# Side-chain replacements in an antibody Fv directed at a Dps protein

## The starting design and its site

The starting design is an antibody Fv modelled against the DNA starvation/stationary phase protection protein (Dps) from Eubacteriales. Every structure and outcome described here is a computational prediction, with no experimental check.

Target sequence, possibly one domain of the protein: MNLINKLNIFLADQQIFYVKLHNLHWYLAGSSFFTLHAKFEELYNQTATVADDVAERILALGGKPIGSVKKALEVSGVRELDDTKIAGQEAVNVLLADVKAFNEASKEIRGLAGEAGDGVTEDQFNGYVGAYEKLIWMLEAYLEK

Starting Fv: VH: QVQLVQSGAELKKPGSSVKVSCKASGYTFTDYDMNWVKQAPGQGLEWIGRIDPENGETHYNQDFKDKATLTVDKSTNTAYMELSSLRSEDTAVYYCARRGPPGEYDWGQGTLVTVSS VL: DIQMTQSPSTLSASVGDRVTITCKASENGDVVVSWYQQKPGKAPKLLIYGDDILATGVPSRFSGSGSGTDFTLTISSLQPDDFATYYCGQRDDNTWTFGQGTKVEVK

Co-folded model of the target and the binder:
Amino acid sequence: MNLINKLNIFLADQQIFYVKLHNLHWYLAGSSFFTLHAKFEELYNQTATVADDVAERILALGGKPIGSVKKALEVSGVRELDDTKIAGQEAVNVLLADVKAFNEASKEIRGLAGEAGDGVTEDQFNGYVGAYEKLIWMLEAYLEK
Amino acid sequence: QVQLVQSGAELKKPGSSVKVSCKASGYTFTDYDMNWVKQAPGQGLEWIGRIDPENGETHYNQDFKDKATLTVDKSTNTAYMELSSLRSEDTAVYYCARRGPPGEYDWGQGTLVTVSS
Amino acid sequence: DIQMTQSPSTLSASVGDRVTITCKASENGDVVVSWYQQKPGKAPKLLIYGDDILATGVPSRFSGSGSGTDFTLTISSLQPDDFATYYCGQRDDNTWTFGQGTKVEVK
């Protein structure tokens, strides 16, 4: 059982994803600019809230949340982007891959929390699963599936 | 399943060169840097350098800057390390190693390079 | 560049013992440590990354701790499979630095 470790990996993912969403926000080009530019900003604000909520849950469980950029980079599976222009279709494909990974991690954490009798963490991550599944549907709709 | 398969053992004379290969499979080759590590007999691990397979950019340990040359062939998913002006102290096992997703470091099986007269 | 110094160089232990290996960084900085296990004739295997996170499939008897310049690998109850050489490592400015290794052998 390694719930704290999985929470910290998820936290690190959110910290790196926050920076990645800023990259997408800044380097986006093309016909979807106004809608996606606004959406990426909405998403990085939400990501900041998720990171804080997860870090504080780790603290409440007696753990030590990751709070340095170097350690977050060593722990996170989120891949950074180059500082180069990106078209809307490609940007959404990149985003979709990360959100799918976060959804799977959220389901795993939800399961581990349930096994540990941690209903608070379980409820928190159940909420994230719902939010990620909704976002996945919206991103797939953008890609004309 | 990620695999790094290295070329076979080499017996070389002083002053010659050797090129060790590391063929990658089971992941997207250009997504992750390839590292090379030296382990002399009975000794610890010593990092040689790394290469970004997407653009060929290299970073070397200063001790190996004039010894090792790292390259990649994206069409065959293969990384190469060439050692020049071989000397007896270059006798070692050489590993390729990839940092993957968190908690995943993949190492080749090692290639023994023996330098003797 | 940051150097990593392990101690002890060799450690004799019995099955069931608590084993502690230390790794000290030469400078206080943003040091994040990984720990590796290597058996004779084999490539190193990752045990711990991010100072204290277990790699996938690593038994829970392994743990990492520490911060700043001082880092520790602990094996809470040594098993027969744990007799091996252990290395700490860290990455800094695109470099990868290893400690000199600690051999854990049968007492």
């Amino acid at each position: 059982m390694n719930l704290i470790n999985k929470l910290n990996i998820f936290l690190a993912d959110q910290q790196i994803f926050y920076v990645k969403l800023h990259n997408l926000h800044w380097y986006l080009a093309g016909s979807s600019f106004f809608t996606l530019h606004a959406k990426f900003e909405e998403l990085y604000n939400q990501t900041a809230t998720v990171a804080d909520d997860v870090a504080e849950r780790i603290l409440a469980l007696g753990g030590k949340p990751i709070g340095s950029v170097k350690k977050a980079l060593e722990v996170s599976g989120v891949r950074e982007l180059d500082d180069t222009k990106i078209a809307g279709q490609e940007a959404v494909n990149v985003l979709l891959a990360d959100v799918k990974a976060f959804n799977e991690a959220s389901k795993e954490i939800r399961g581990l929390a349930g096994e540990a009798g941690d209903g608070v963490t379980e409820d928190q991550f159940n909420g994230y699963v719902g939010a990620y599944e909704k976002l996945i549907w919206m991103l797939e709709a953008y890609l004309e599936k | 399943q990620v695999q790094l398969v290295q070329s076979g053992a080499e017996l070389k004379k002083p002053g010659s060169s050797v090129k060790v290969s590391c063929k990658a499979s089971g992941y997207t080759f250009t997504d992750y840097d390839m590292n090379w590590v030296k382990q002399a007999p009975g000794q610890g691990l010593e990092w040689i350098g790394r290469i970004d397979p997407e653009n060929g950019e290299t970073h070397y340990n200063q001790d190996f800057k004039d010894k090792a040359t790292l390259t990649v062939d994206k069409s065959t998913n293969t990384a190469y390390m060439e050692l020049s002006s071989l000397r007896s102290e270059d006798t070692a096992v050489y590993y390729c190693a990839r940092r993957g997703p968190p908690g995943e470091y993949d190492w080749g099986q090692g290639t023994l390079v023996t330098v003797s007269s | 560049d940051i150097q990593m110094t392990q101690s002890p160089s060799t450690l004799s232990a019995s099955v069931g013992d608590r084993v502690t290996i230390t790794c000290k960084a030469s400078e206080n900085g943003d040091v994040v440590v990984s720990w590796y296990q290597q058996k004779p004739g084999k490539a190193p295997k990752l045990l711990i990354y991010g100072d204290d996170i277990l790699a996938t499939g690593v038994p829970s008897r392994f743990s990492g701790s520490g911060s700043g310049t001082d880092f520790t690998l602990t094996i809470s109850s040594l098993q027969p499979d744990d007799f091996a050489t252990y290395y700490c490592g860290q990455r800094d400015d695109n470099t990868w630095t290893f400690g000199q290794g600690t051999k854990v052998e049968v007492k």

Binder residues are labelled HC (heavy chain) or LC (light chain) and numbered sequentially along each chain, rather than by an antibody scheme. Residues without a chain label belong to the target.

The Fv sits across a helix bearing K70, K71, E74 and V75 and the following loop, which holds S76, G77 and R79. LC D30 and LC D92 meet K70, while LC D51 and LC D52 form salt bridges with K71. LC V32 lies against both lysines and E74, which pairs with LC R91 and HC R99. LC Y49 and LC I53 cover V75, the latter also reaching N5 and I9 on another helix. Along the loop, HC P102 rests on V75 through G77, and HC D31 pairs with R79.

Each variant is built on and compared with the current lead, initially this design.

## The K70–E74 helix and the adjoining loop

Variant 1 makes three LC replacements: D to F at position 30, V to L at position 32 and R to Y at position 91. Predicted binding is much weaker. In the lead, LC D30 and LC R91 make hydrogen bonds with K70, LC R91 pairs with E74, and LC V32 lies against the helix. The variant cannot be placed reliably, so its contacts are unknown. Trading two charges for aromatic rings plausibly suits this charged surface poorly, but no single replacement can be blamed.

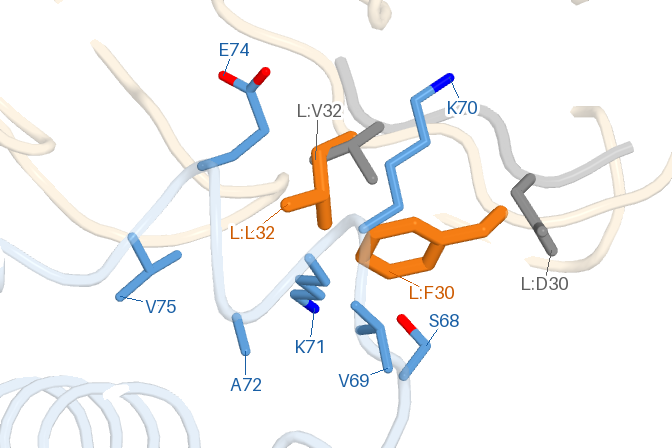
LC D to F at position 30 and V to L at position 32, overlaid on the earlier design's pose near K70, K71 and E74, with old side chains gray, new ones orange and target residues blue. Here and below, any dashes link polar atoms that lie close in one sampled model; the discussion ignores those that don't recur across predictions.

Variant 2 changes HC P to W at position 102, which is predicted to be severely damaging. The compact proline fits against V75, S76 and G77, whereas the tryptophan variant finds no dependable binding mode. The large indole probably lacks room where CDR-H3 runs so close to the target.

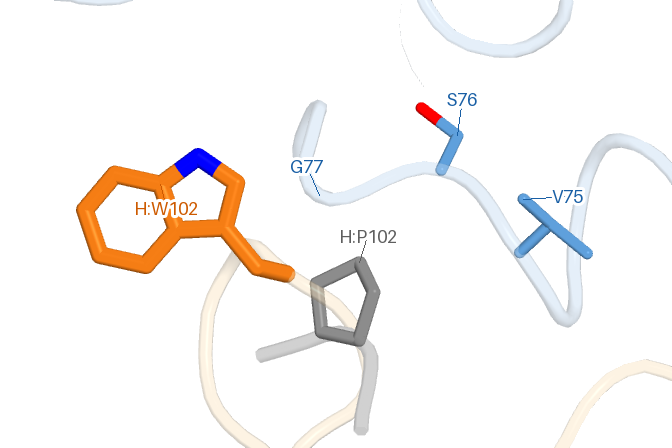
HC P to W at position 102, beside V75, S76 and G77.

Variant 3 combines HC Y to D at position 32, HC D to P at position 33 and LC V to L at position 32. The set is predicted to be tolerated, with little net change. HC D32 forms a salt bridge with R79, which the tyrosine only grazed. HC position 33 stays out of sustained contact, and LC L32 covers the same residues as the valine. Elsewhere, LC L54 gains a backbone hydrogen bond to N5, but LC D51 loses K71 and LC R91 loses its hydrogen bond to K70. These changes may offset one another, and the starting design remains the lead.

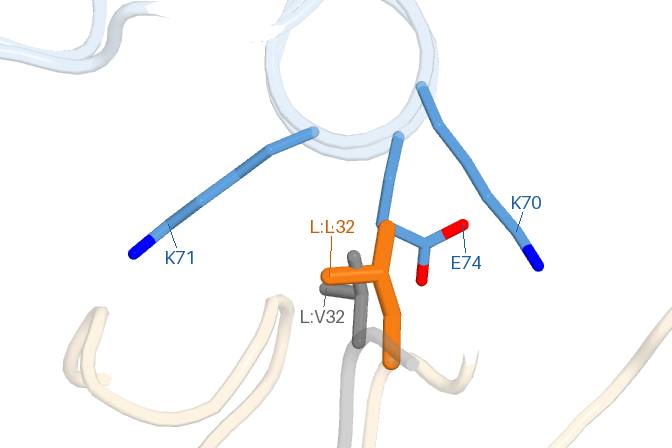
LC V to L at position 32, beside K70, K71 and E74.

In variant 4, HC P to R at position 102 accompanies LC G to R at position 50 and LC D to T at position 92. The result is a large predicted loss. The lead uses these positions to rest on V75 through G77, to make a backbone hydrogen bond to K71 and to pair with K70, respectively. No trustworthy complex emerges for the variant. Crowding and extra positive charge near the lysines are both possible causes.

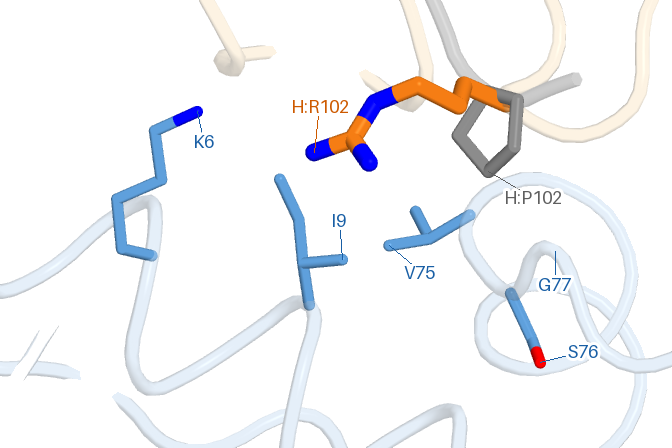
HC P to R at position 102, overlaid on the earlier design's pose near V75, S76 and G77.

Variant 5 reverses a single charge, LC R to D at position 91. Computed binding goes down sharply, and the placement of the Fv becomes uncertain. The arginine forms a salt bridge with E74, whereas an aspartate would present a like charge. LC R91 therefore appears to be an anchor, consistent with variant 1, which also removes it.

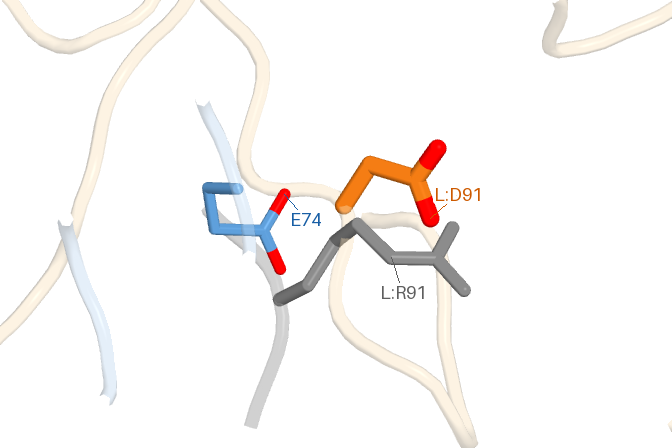
LC R to D at position 91, near E74.

Variant 6 replaces HC P with G at position 102, and predicted binding is essentially unchanged. The proline's contacts with V75 through G77 give way to a hydrogen bond between the glycine and S76 main chains. Glycine has the backbone NH and flexibility that proline lacks, which may compensate for the lost ring. The lead is unchanged.

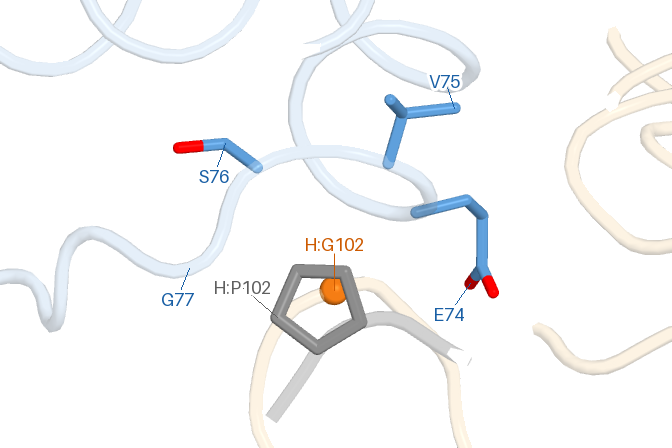
HC P to G at position 102, beside E74 through G77.

Variant 7 joins HC P to G at position 102 with HC E to R at position 104 and LC V to L at position 32. Together they are predicted to boost binding greatly. Where the glutamate had no lasting contact, HC R104 hydrogen bonds to the backbone of V75 and S76, a role suited to its long side chain and multiple donors. HC G102 only brushes the target, and LC L32 keeps the valine's partners.

The Fv also settles differently. HC P101 meets G77, the HC G103 backbone bonds to that of E74, and LC L54 bonds to N5, while HC R99 loses its salt bridge to E74 and LC D51 loses K71. The arginine is a plausible contributor, since the other replacements appeared in neutral variants, but it is not tested alone. This variant becomes the current lead, with all three replacements carried forward.

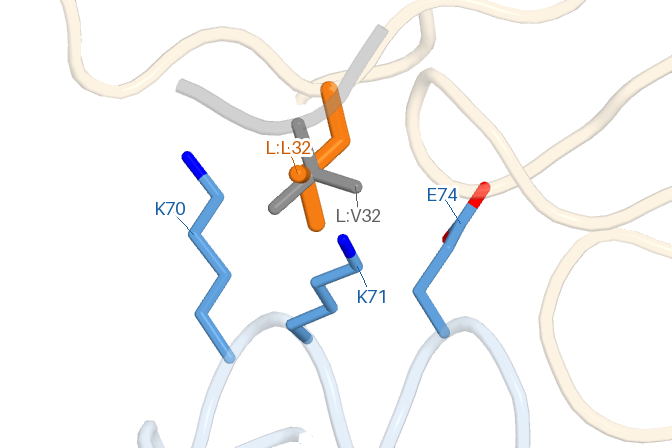
LC V to L at position 32, against K70, K71 and E74.

## The acidic residues facing K70 and K71

Variant 8 changes LC D to H at position 52. Predicted binding is far weaker, and the model no longer settles on a credible complex. The aspartate forms a salt bridge with K71 that a mostly neutral histidine cannot reproduce. With LC D51 already disengaged, this pairing may be especially important.

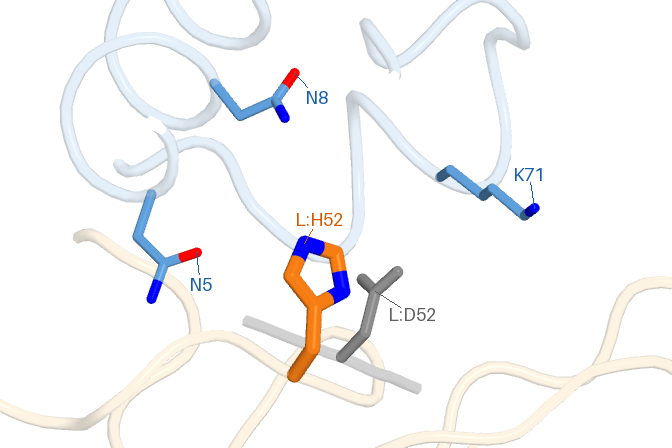
LC D to H at position 52, near N5, N8 and K71.

Variant 9, LC D to N at position 30, is predicted to diminish binding. The backbone hydrogen bond to K70 survives, while the bond from HC R104 to the S76 backbone disappears. The local contacts do not explain the result. Because asparagine preserves the shape but removes the charge, a general attraction to the nearby lysines may be what is lost.

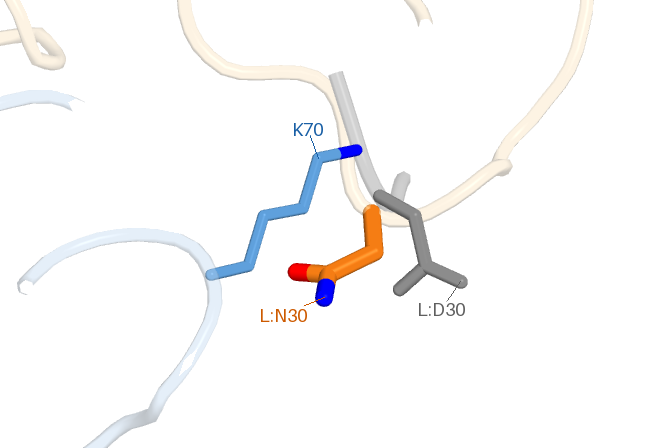
LC D to N at position 30, beside K70.

## The edges at R79 and N5

Variant 10 introduces HC Y to D at position 32 on its own, and this is predicted to be advantageous. The tyrosine, which leans against R79 in the current lead, gives way to a salt bridge. HC P101 also comes to rest on R79, although HC D31 loses its backbone hydrogen bond there and the positive HC R98 now lies nearby. The new charge pairing appears to outweigh these costs. The same replacement was part of neutral variant 3, so its value may depend on context. Variant 10 becomes the lead.

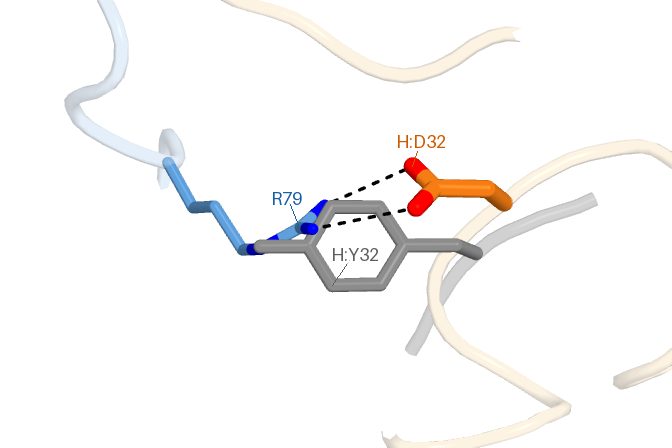
HC Y to D at position 32, beside R79.

Variant 11 carries HC E to K at position 54, LC L to I at position 54 and LC T to S at position 95. The combination gives a predicted gain. LC I54 keeps the backbone hydrogen bond to N5 and additionally nestles against that residue. Neither of the other positions has a persistent target contact before or after. Closer fit at N5 is the visible difference, but the credit cannot be assigned to it alone. All three replacements pass into the new lead.

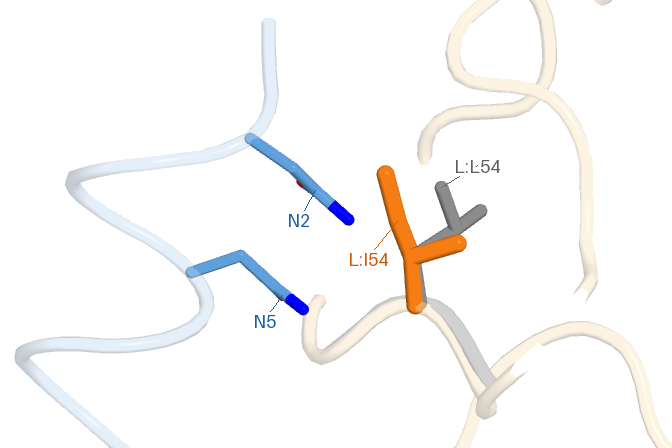
LC L to I at position 54, near N2 and N5.

## Around V75 and along the helix

In variant 12, LC G to T at position 50, computed binding drops steeply. The glycine only skims K71, E74 and V75. Threonine presses against K71 and V75, and the salt bridge between LC D52 and K71 is lost. The added bulk seems to disrupt a pairing worth more than the new contact, in agreement with variant 8.

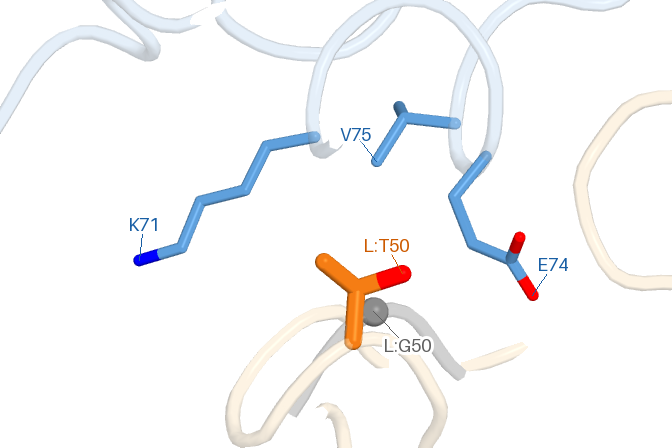
LC G to T at position 50, beside K71, E74 and V75.

Variant 13 comprises HC D to E at position 31, HC D to N at position 32 and LC Y to E at position 49. It is predicted to be highly damaging, and its binding geometry is unresolved. In the lead, both aspartates pair with R79 and the framework tyrosine covers V75. The variant lengthens one acid, neutralizes the other and places a charge beside a hydrophobic residue, any of which could contribute.

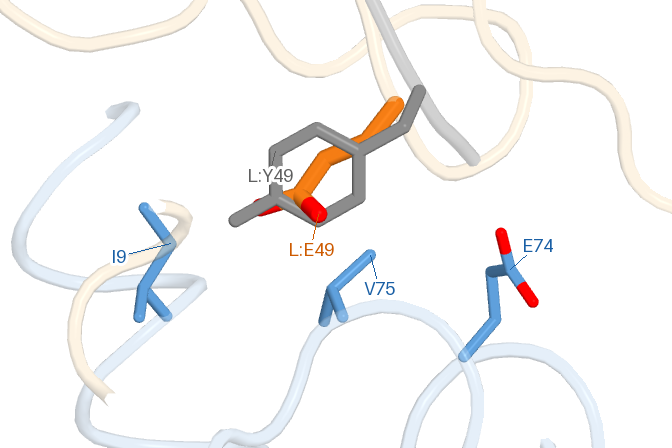
LC Y to E at position 49, near I9, E74 and V75.

Variant 14 makes HC G to M at position 102, HC R to Y at position 104 and LC L to E at position 32. A large predicted loss follows, with no reliable docking. In the current lead, HC G102 bonds main chain to main chain with S76. HC R104 now lies on G77 and bonds to its backbone, despite the like charge of nearby R79, and LC L32 covers K70, K71 and E74. Methionine may crowd the loop, tyrosine offers fewer donors, and glutamate could repel E74, but these effects are not separated.

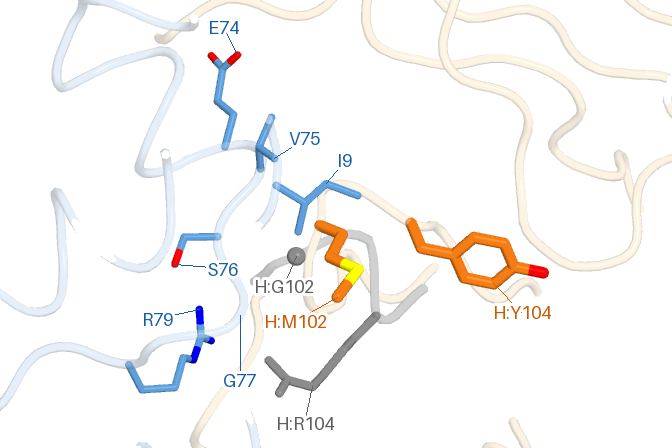
HC G to M at position 102 and R to Y at position 104, along V75, S76, G77 and R79.

Variant 15 changes LC D to E at position 30 and is predicted to be tolerated, leaving binding about level. The backbone hydrogen bond to K70 persists. HC R99 regains its salt bridge with E74 and LC G50 its hydrogen bond to K71, without a net predicted benefit. Set beside variant 9, this suggests that charge matters more than length here. The replacement is not carried forward.

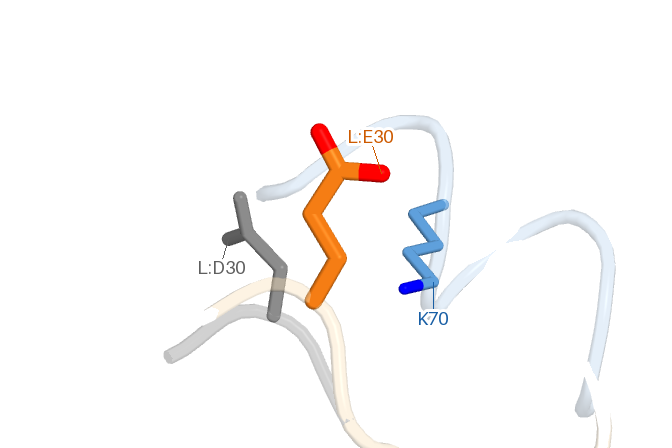
LC D to E at position 30, beside K70.

## The resulting design

Variant 11 is the best design overall, with a confidently modelled interface and much stronger predicted binding than the start. It carries HC D32, HC K54, HC G102, HC R104, LC L32, LC I54 and LC S95.

Final Fv: VH: QVQLVQSGAELKKPGSSVKVSCKASGYTFTDDDMNWVKQAPGQGLEWIGRIDPKNGETHYNQDFKDKATLTVDKSTNTAYMELSSLRSEDTAVYYCARRGPGGRYDWGQGTLVTVSS VL: DIQMTQSPSTLSASVGDRVTITCKASENGDVLVSWYQQKPGKAPKLLIYGDDIIATGVPSRFSGSGSGTDFTLTISSLQPDDFATYYCGQRDDNSWTFGQGTKVEVK

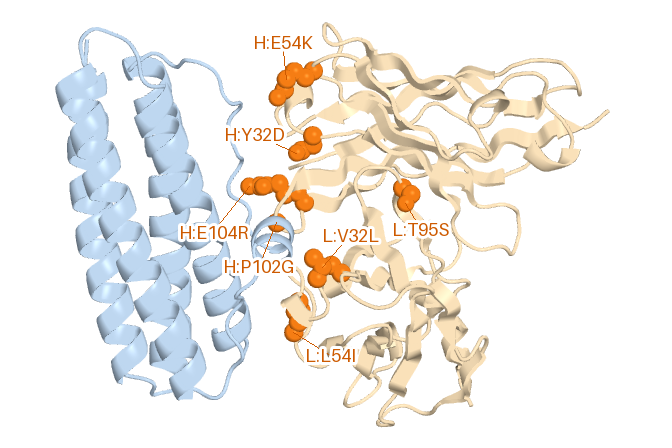
The whole final complex, with the target pale blue, the binder pale orange and side chains that differ from the start shown as orange spheres.

## What the predictions favor at this site

The predictions favor matching the target's charges: LC D52 for K71, LC R91 for E74, HC D31 and HC D32 for R79, and either acid at LC position 30 near K70. Beside the S76–G77 loop, they favor a compact residue, glycine or proline, at HC position 102. The best combination pairs glycine there with HC R104, which hydrogen bonds to the target's backbone.

The favored design supports these polar contacts with hydrophobic side chains: LC L32 against the helix, LC Y49 and LC I53 over V75, and LC I54 at N5, although their individual contributions are not isolated. The changes to avoid are added bulk at HC position 102 or LC position 50, loss of the acid at LC position 30 or 52, and charge reversal at LC position 91.